Mutating a minibinder against a Pseudomonas SMI1/KNR4 family protein

The target, an SMI1/KNR4 family protein from Pseudomonas, has this sequence: MDLLETQLSAHLPDSFKRFFLKHNGGVSDKNWWVSGDGYEPIRVKRFKSIARATATDALDTKYIWACYQAMTARQVVPLTILPFATDDGGNFFCFDLVKGGVCYFTTDSYDADLTTAENHFNAYRWLAESFDDFVTGLKDESEVE

The starting design is a minibinder of 81 residues: SIIMLALTQYIYGVLKAFGYKLGVNKNSSREEVAEKMRKAAKEASKDPRFLERFFGTEEAIDEYAERLAKSDDSVEFLRNQ

A model of the two together, with the target as the first chain:
């Protein structure tokens, strides 16, 4: 975890660090985000993982840092947005490195006729004030029905 | 920092896409750059989506401008636009 913060030149909240140190990737029993704003529920398909500092396979985008490097290098996400999970469609659940909360960042909203900045602006949806609020707010599939 | 520059580039890109002109050049002081950016961001934040995505509150715009004035990389980026 200290390596990830060093690579980002940014602090991550304790709840984020504890979550990924304890649950390094995978699927949660409670994995649905339900908003009250008319958007359809969205499912966390998979949480990404923290790579070990010595891992040579750390370039796999299942790892948070590798995903961040690849997605920012391709300008899919701005440098202020840290993907930590995906939905079924390859859209991201992200930590906002500036505001300190959780957003949803749609990769499927890309429009080639728009600038990168416009696409990033249109892709962003605020979900939760903190990482802890996000993970504790996730619901079981039976609660979505 | 890297995050301050990245935020500034993102905000400026959206401002430019919305038709805002910053009115700075290579001779602009860091204070002038920050003030021009603050004013443009406040005007753009009349759209609540812009305010929510970048700042949350109008007070945060002022805090951003203060940090911008102290960020050499961010000021230089804006001078070159």
């Amino acid at each position: 975890m200290d390596l990830l913060e060093t690579q980002l030149s940014a602090h991550l909240p304790d709840s984020f660090k504890r979550f990924f140190l304890k649950h390094n990737g995978g699927v949660s029993d409670k994995n649905w985000w339900v908003s009250g704003d008319g958007y359809e529920p969205i499912r966390v398909k998979r949480f990404k993982s923290i790579a070990r500092a010595t891992a040579t396979d750390a370039l796999d985008t299942k790892y948070i840092w590798a995903c961040y490097q690849a997605m920012t290098a391709r300008q899919v996400v701005p440098l202020t947005i840290l993907p930590f999970a995906t939905d079924d469609g390859g859209n991201f659940f992200c930590f906002d490195l500036v505001k300190g909360g959780v957003c949803y960042f749609t990769t499927d909203s890309y429009d080639a006729d728009l600038t990168t900045a416009e696409n990033h602006f249109n892709a962003y949806r605020w979900l939760a004030e903190s990482f802890d609020d996000f993970v504790t707010g996730l619901k079981d599939e039976s609660e979505v029905e | 920092s890297i995050i301050m520059l990245a935020l500034t580039q993102y905000i400026y890109g959206v401002l430019k896409a919305f038709g805002y002109k910053l009115g700075v050049n290579k001779n602009s002081s860091r204070e002038e750059v920050a003030e021009k950016m603050r004013k443009a961001a406040k005007e753009a934040s009349k759209d609540p989506r812009f305010l929510e995505r970048f700042f949350g509150t109008e007070e945060a715009i002022d805090e951003y401008a203060e940090r911008l004035a102290k960020s050499d990389d961010s000021v230089e980026f804006l001078r070159n636009q």

The site combines a target helix bearing A117, E118, H120 and F121, the strand residues Y124 and W126, and loops that include P78, L79, T80, V98 and K99. The binder meets this mixed hydrophobic and polar surface with its first and third helices. All structures and binding effects here are computational predictions that would need testing in the laboratory.

Each candidate is built from the best design so far and compared with it. Mutated positions always belong to the binder, and mutations carry forward only where stated.

The first candidate changes I to Y at position 3 and E to W at position 52, which is expected to hurt greatly. I3 in the first helix only grazes the target, while E52 in the third makes a backbone hydrogen bond to target K99. The candidate cannot be placed reliably, perhaps because there is too little room for the added rings.

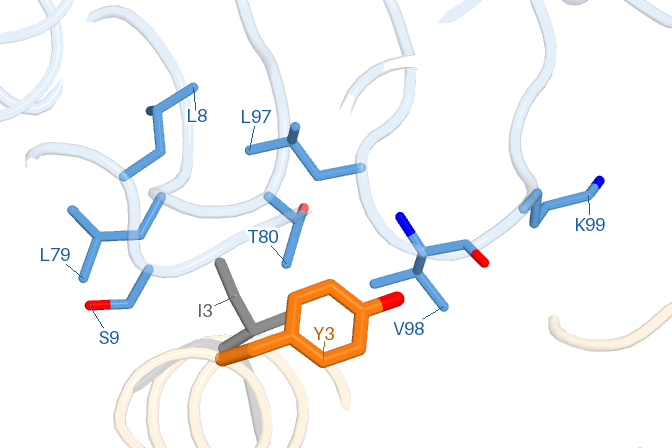
I to Y at position 3 is overlaid on the earlier pose near target L79, L97 and V98, with the old side chain gray, the new one orange and target residues blue. Throughout, dashed lines are the polar contacts of just the one model drawn; the text counts only contacts that most of the models share.

Changing R to K at position 49 is expected to help. Both side chains are positive and rest against target F121 from the third helix. Lysine has a smaller charged tip, but the contacts do not explain the gain. K49 joins the best design so far.

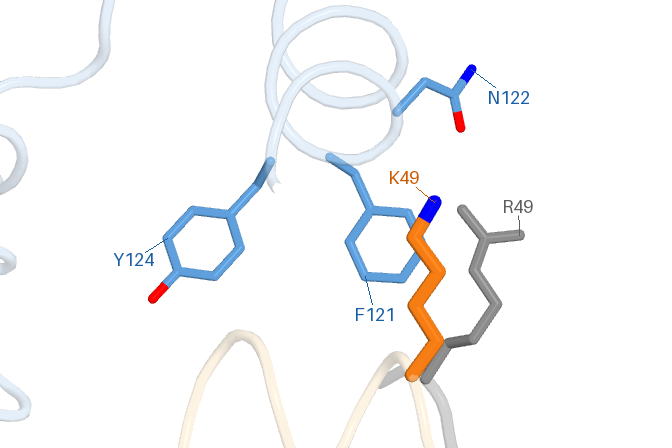
R to K at position 49 is shown beside target F121, N122 and Y124.

A to L at position 17 with R to T at position 53 is expected to hurt. Beforehand, A17 touches target E118, and R53 lies against target F121 and Y124 while forming a salt bridge with D96. No dependable pose emerges afterward. Short, uncharged threonine probably cannot replace arginine's reach, though the leucine may contribute.

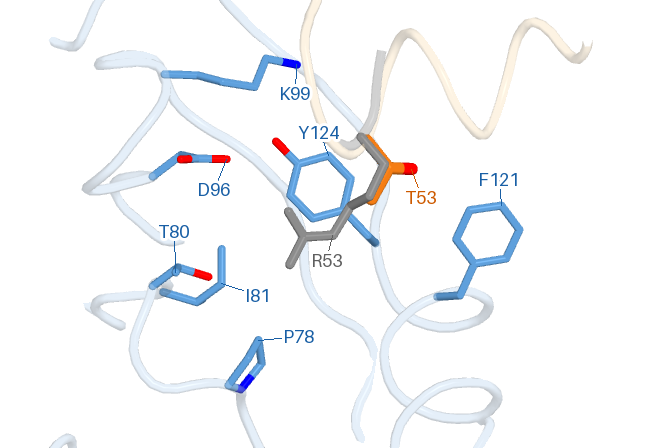
R to T at position 53 appears with target D96, F121 and Y124.

The next candidate, E to P at position 52 and F to D at position 54, is expected to hurt badly. E52 contacts target K99 and W126, and F54 meets target F121, but the mutant's placement is uncertain. Proline can disrupt a helix, and aspartate puts a charge where a hydrophobic ring sat, so either could be responsible.

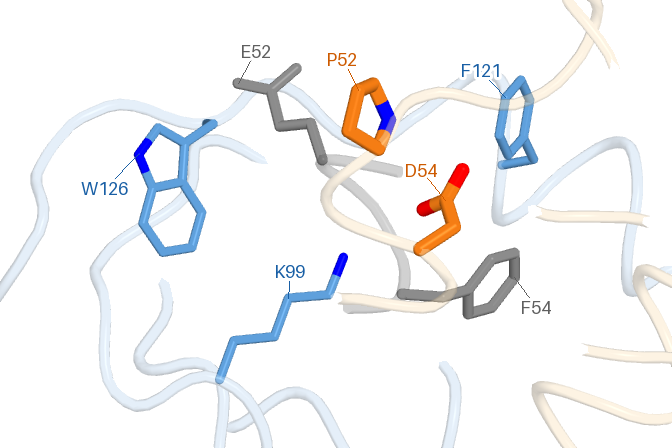
F to D at position 54 and E to P at position 52 appear with target K99, F121 and W126.

K to A at position 49 plus F to W at position 54 is also expected to do great harm. Both original residues lean on target F121, and no convincing complex is found without them. Alanine may leave a gap, or tryptophan may crowd its neighbors.

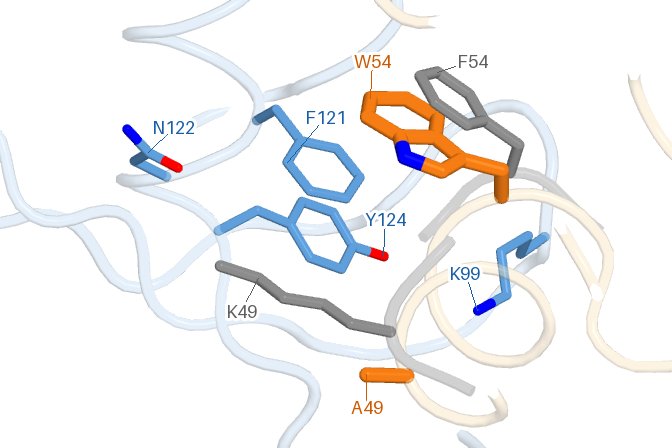
F to W at position 54 and K to A at position 49 are overlaid on the earlier pose near target F121.

Y to E at position 10 with A to D at position 17 is expected to help greatly. In the first helix, Y10 contacts target P78 and H120 and hydrogen bonds to the backbone of H120 and F121. E10 keeps the P78 contact and bonds to target T80 instead. D17 stays against target E118 and adds a hydrogen bond to T115. The new polar pairings may outweigh repulsion between D17 and target E118, though neither mutation can be credited alone. Both carry forward.

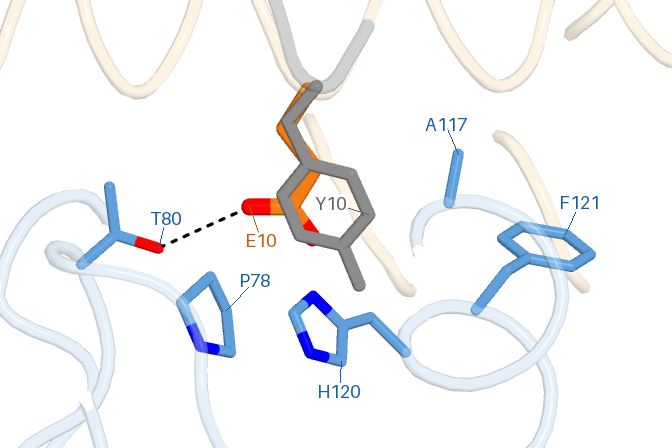
Y to E at position 10 is shown among target P78, T80, H120 and F121.

N to D at position 27 and E to Q at position 52 are together expected to make little difference. Loop position 27 has no lasting target contact in either form. Q52 keeps the interactions with target K99 and W126, except for a hydrogen bond to the W126 backbone, and binder E10 now also rests against target T80. Neither mutation is kept from this candidate.

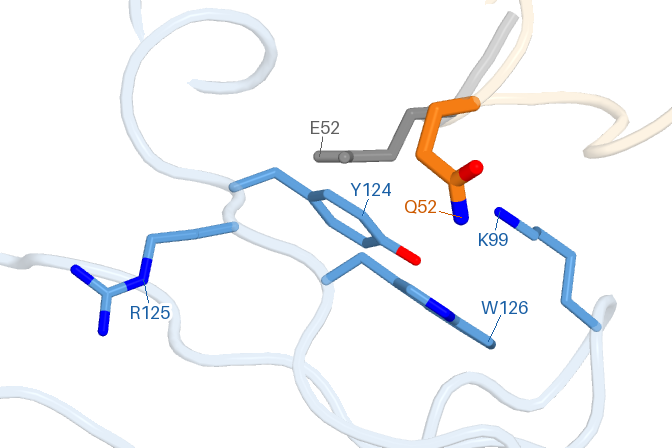
E to Q at position 52 appears beside target K99 and W126.

Pairing M to F at position 4 with E to Q at position 52 is expected to help. Position 4 in the first helix makes no persistent target contact before or after, and Q52 behaves as in the previous candidate. Binder E10, however, shifts its hydrogen bond from target T80 to H120 and settles against that histidine. F4 might subtly adjust how the helix sits, but its role is not isolated. This becomes the best design so far.

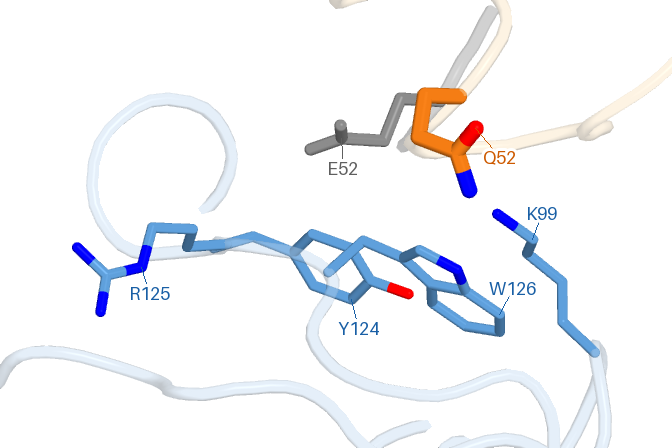
E to Q at position 52 is shown with target K99, Y124 and W126.

With E to R at position 10 and F to R at position 55, a large loss is expected. E10 hydrogen bonds to target H120, whereas F55 in the third helix only brushes target K99. The candidate has no trustworthy pose. Arginine reverses the charge at position 10 and cannot accept a hydrogen bond as glutamate does, which may be part of the cost.

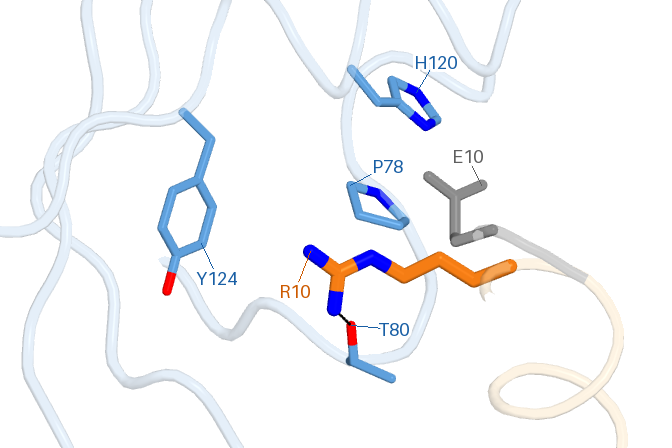
E to R at position 10 appears near target P78, T80 and H120.

E to S at position 10 with D to N at position 47 is expected to hurt. Serine loses target H120 and scarcely reaches P78, while loop position 47 has no stable target contact either way. The shortened side chain at position 10 is the likelier cause.

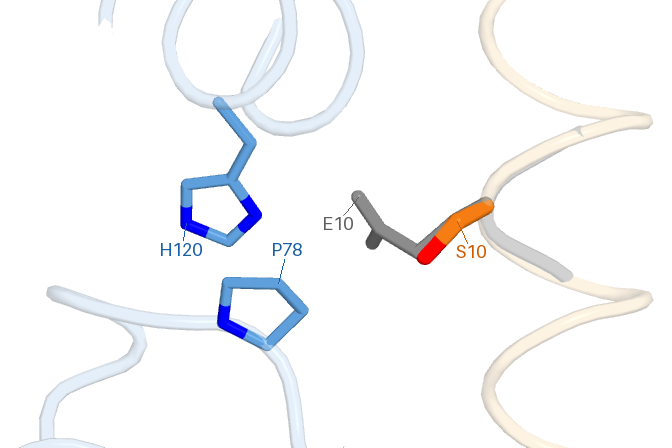
E to S at position 10 is shown with target P78 and H120.

V to M at position 14 and R to W at position 53 are expected to hurt severely. M14 in the first helix adds target E118 to valine's contacts with A117 and F121. W53 keeps target F121 and Y124 and also reaches P78, I81 and K99. Yet binder F18 and F54 both lose target F121, suggesting that larger residues can gain contacts by displacing useful neighbors.

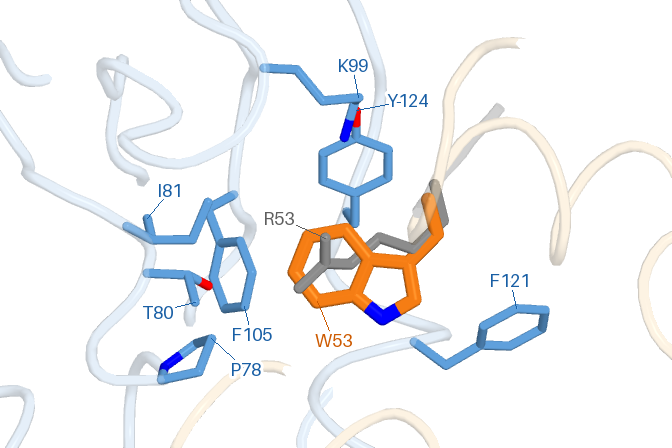
R to W at position 53 appears among target P78, I81, F121 and Y124.

For L to S at position 7 with Q to Y at position 52, the expected harm is large. L7 in the first helix sits against target V98, which serine only skims. Y52 preserves the backbone bond to target K99 but loses W126. Both helices thus give up packing, which plausibly explains the result.

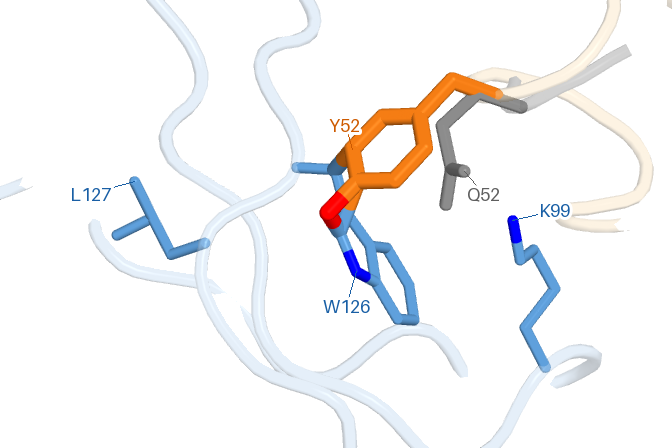
Q to Y at position 52 is shown near target K99 and W126.

Combining E to S at position 10 with F to L at position 50 is expected to hurt greatly. Serine again loses target H120. L50 in the third helix still meets target F121, but binder V14 slips off target A117. The drop exceeds that of the earlier serine candidate, hinting that leucine is an incomplete substitute for the ring.

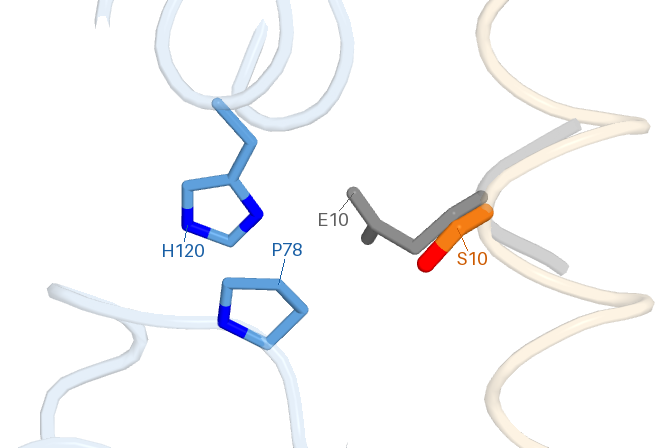
E to S at position 10 appears beside target P78 and H120.

Q to S at position 52 plus F to Y at position 54 is expected to be very damaging. Serine keeps the backbone bond to target K99 but loses W126, while Y54 remains against target F121. The lost packing could matter, as could placing a hydroxyl in a hydrophobic cluster.

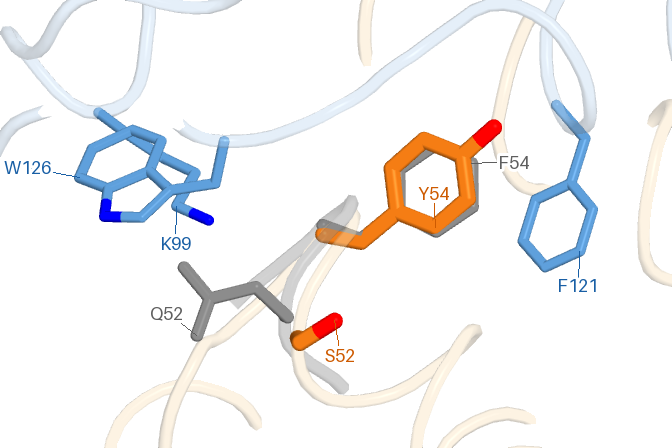
Q to S at position 52 and F to Y at position 54 appear with target K99, F121 and W126.

On its own, E to M at position 10 is expected to hurt greatly. Methionine touches target P78 and T80 but gives up both the contact and the hydrogen bond with H120. Since the two side chains are similar in length, this single mutation suggests that glutamate's polar tip matters beyond filling space.

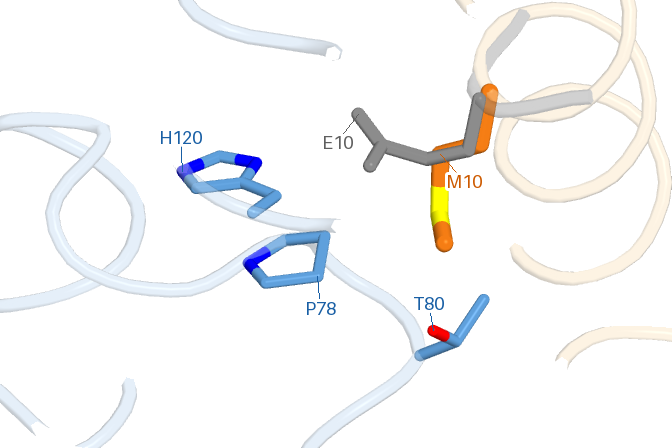
E to M at position 10 is shown with target P78, T80 and H120.

L to A at position 7 and G to A at position 56 bring a large expected loss. A7 hardly reaches target V98, and binder E10 swings from target H120 back to T80. Loop position 56 stays at the fringe of target K99. Weaker packing is a plausible cause, though replacing glycine might also strain the loop.

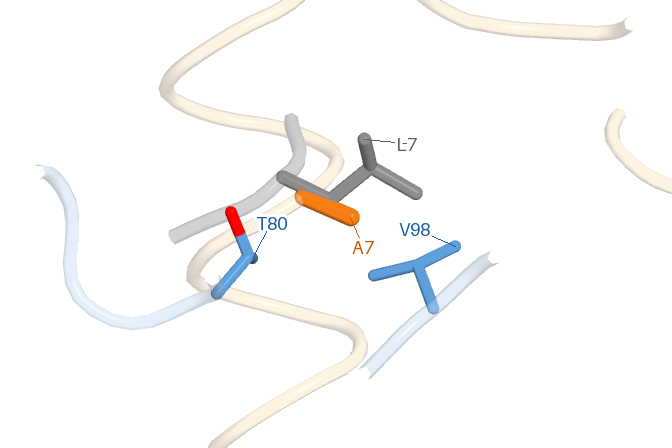
L to A at position 7 appears near target T80 and V98.

F to V at position 50 with R to F at position 53 is expected to hurt badly. Both positions keep target F121, and F53 retains target Y124 while adding H120 and a backbone bond to K99. Binder F54 loses target F121, however, as it does alongside W53, so a ring at position 53 may disturb this cluster.

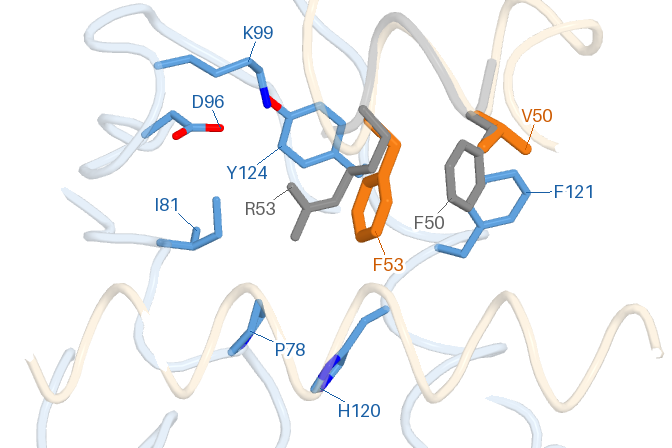
R to F at position 53 and F to V at position 50 appear with target H120, F121 and Y124.

Changing L to K at position 7 and D to Q at position 17 is expected to do serious harm. K7 still touches target V98 but brings a charge to a hydrophobic spot. Q17 lies against target T115 and E118 without aspartate's hydrogen bonds to T115 and the E118 backbone. Binder E10 also leaves target H120. Any relief of charge repulsion seems too small to compensate.

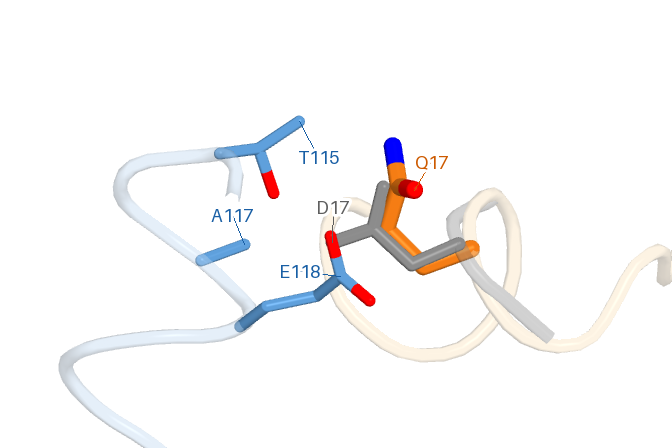
D to Q at position 17 is shown beside target T115, A117 and E118.

A to M at position 6 with F to I at position 55 is expected to hurt greatly. The binder adopts a different pose: position 6 in the first helix moves from target L79 to F121, and position 55 grazes target A117 instead of K99. Methionine may not fit where alanine sat, although the two mutations are not separated.

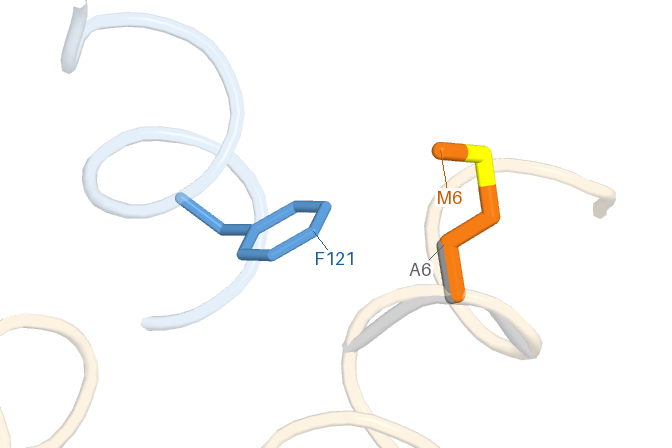
A to M at position 6 appears near target F121, with the old binder overlaid on the new pose.

The best design overall carries F4, E10, D17, K49 and Q52, and is predicted to be far better than the start: SIIFLALTQEIYGVLKDFGYKLGVNKNSSREEVAEKMRKAAKEASKDPKFLQRFFGTEEAIDEYAERLAKSDDSVEFLRNQ

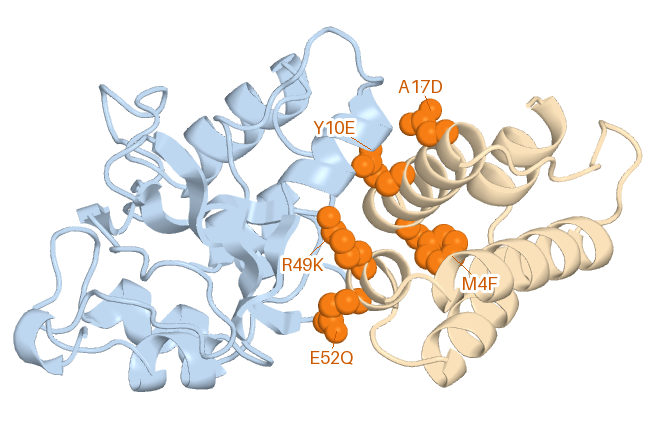
The whole final complex shows the target in pale blue and the binder in pale orange, with side chains that differ from the start as orange spheres.

The predictions favor a binder that surrounds target F121 with V14, F18, F50 and F54, with the long R53 spanning target F121 and Y124 and lysine preferred to arginine at position 49. Along the first helix, they favor a small A6 against target L79, a hydrophobic L7 against target V98, and two acidic hydrogen bond partners: E10 for target H120, and D17 for target T115 and the E118 backbone. At position 52, glutamine or glutamate maintains contact with target W126 while the backbone bonds to target K99.

The predictions disfavor replacing E10, shrinking or charging L7, swapping out F50 or F54, and putting rings at positions 52 or 53. Most of these cautions come from paired mutations, so the evidence is most direct for keeping glutamate at position 10.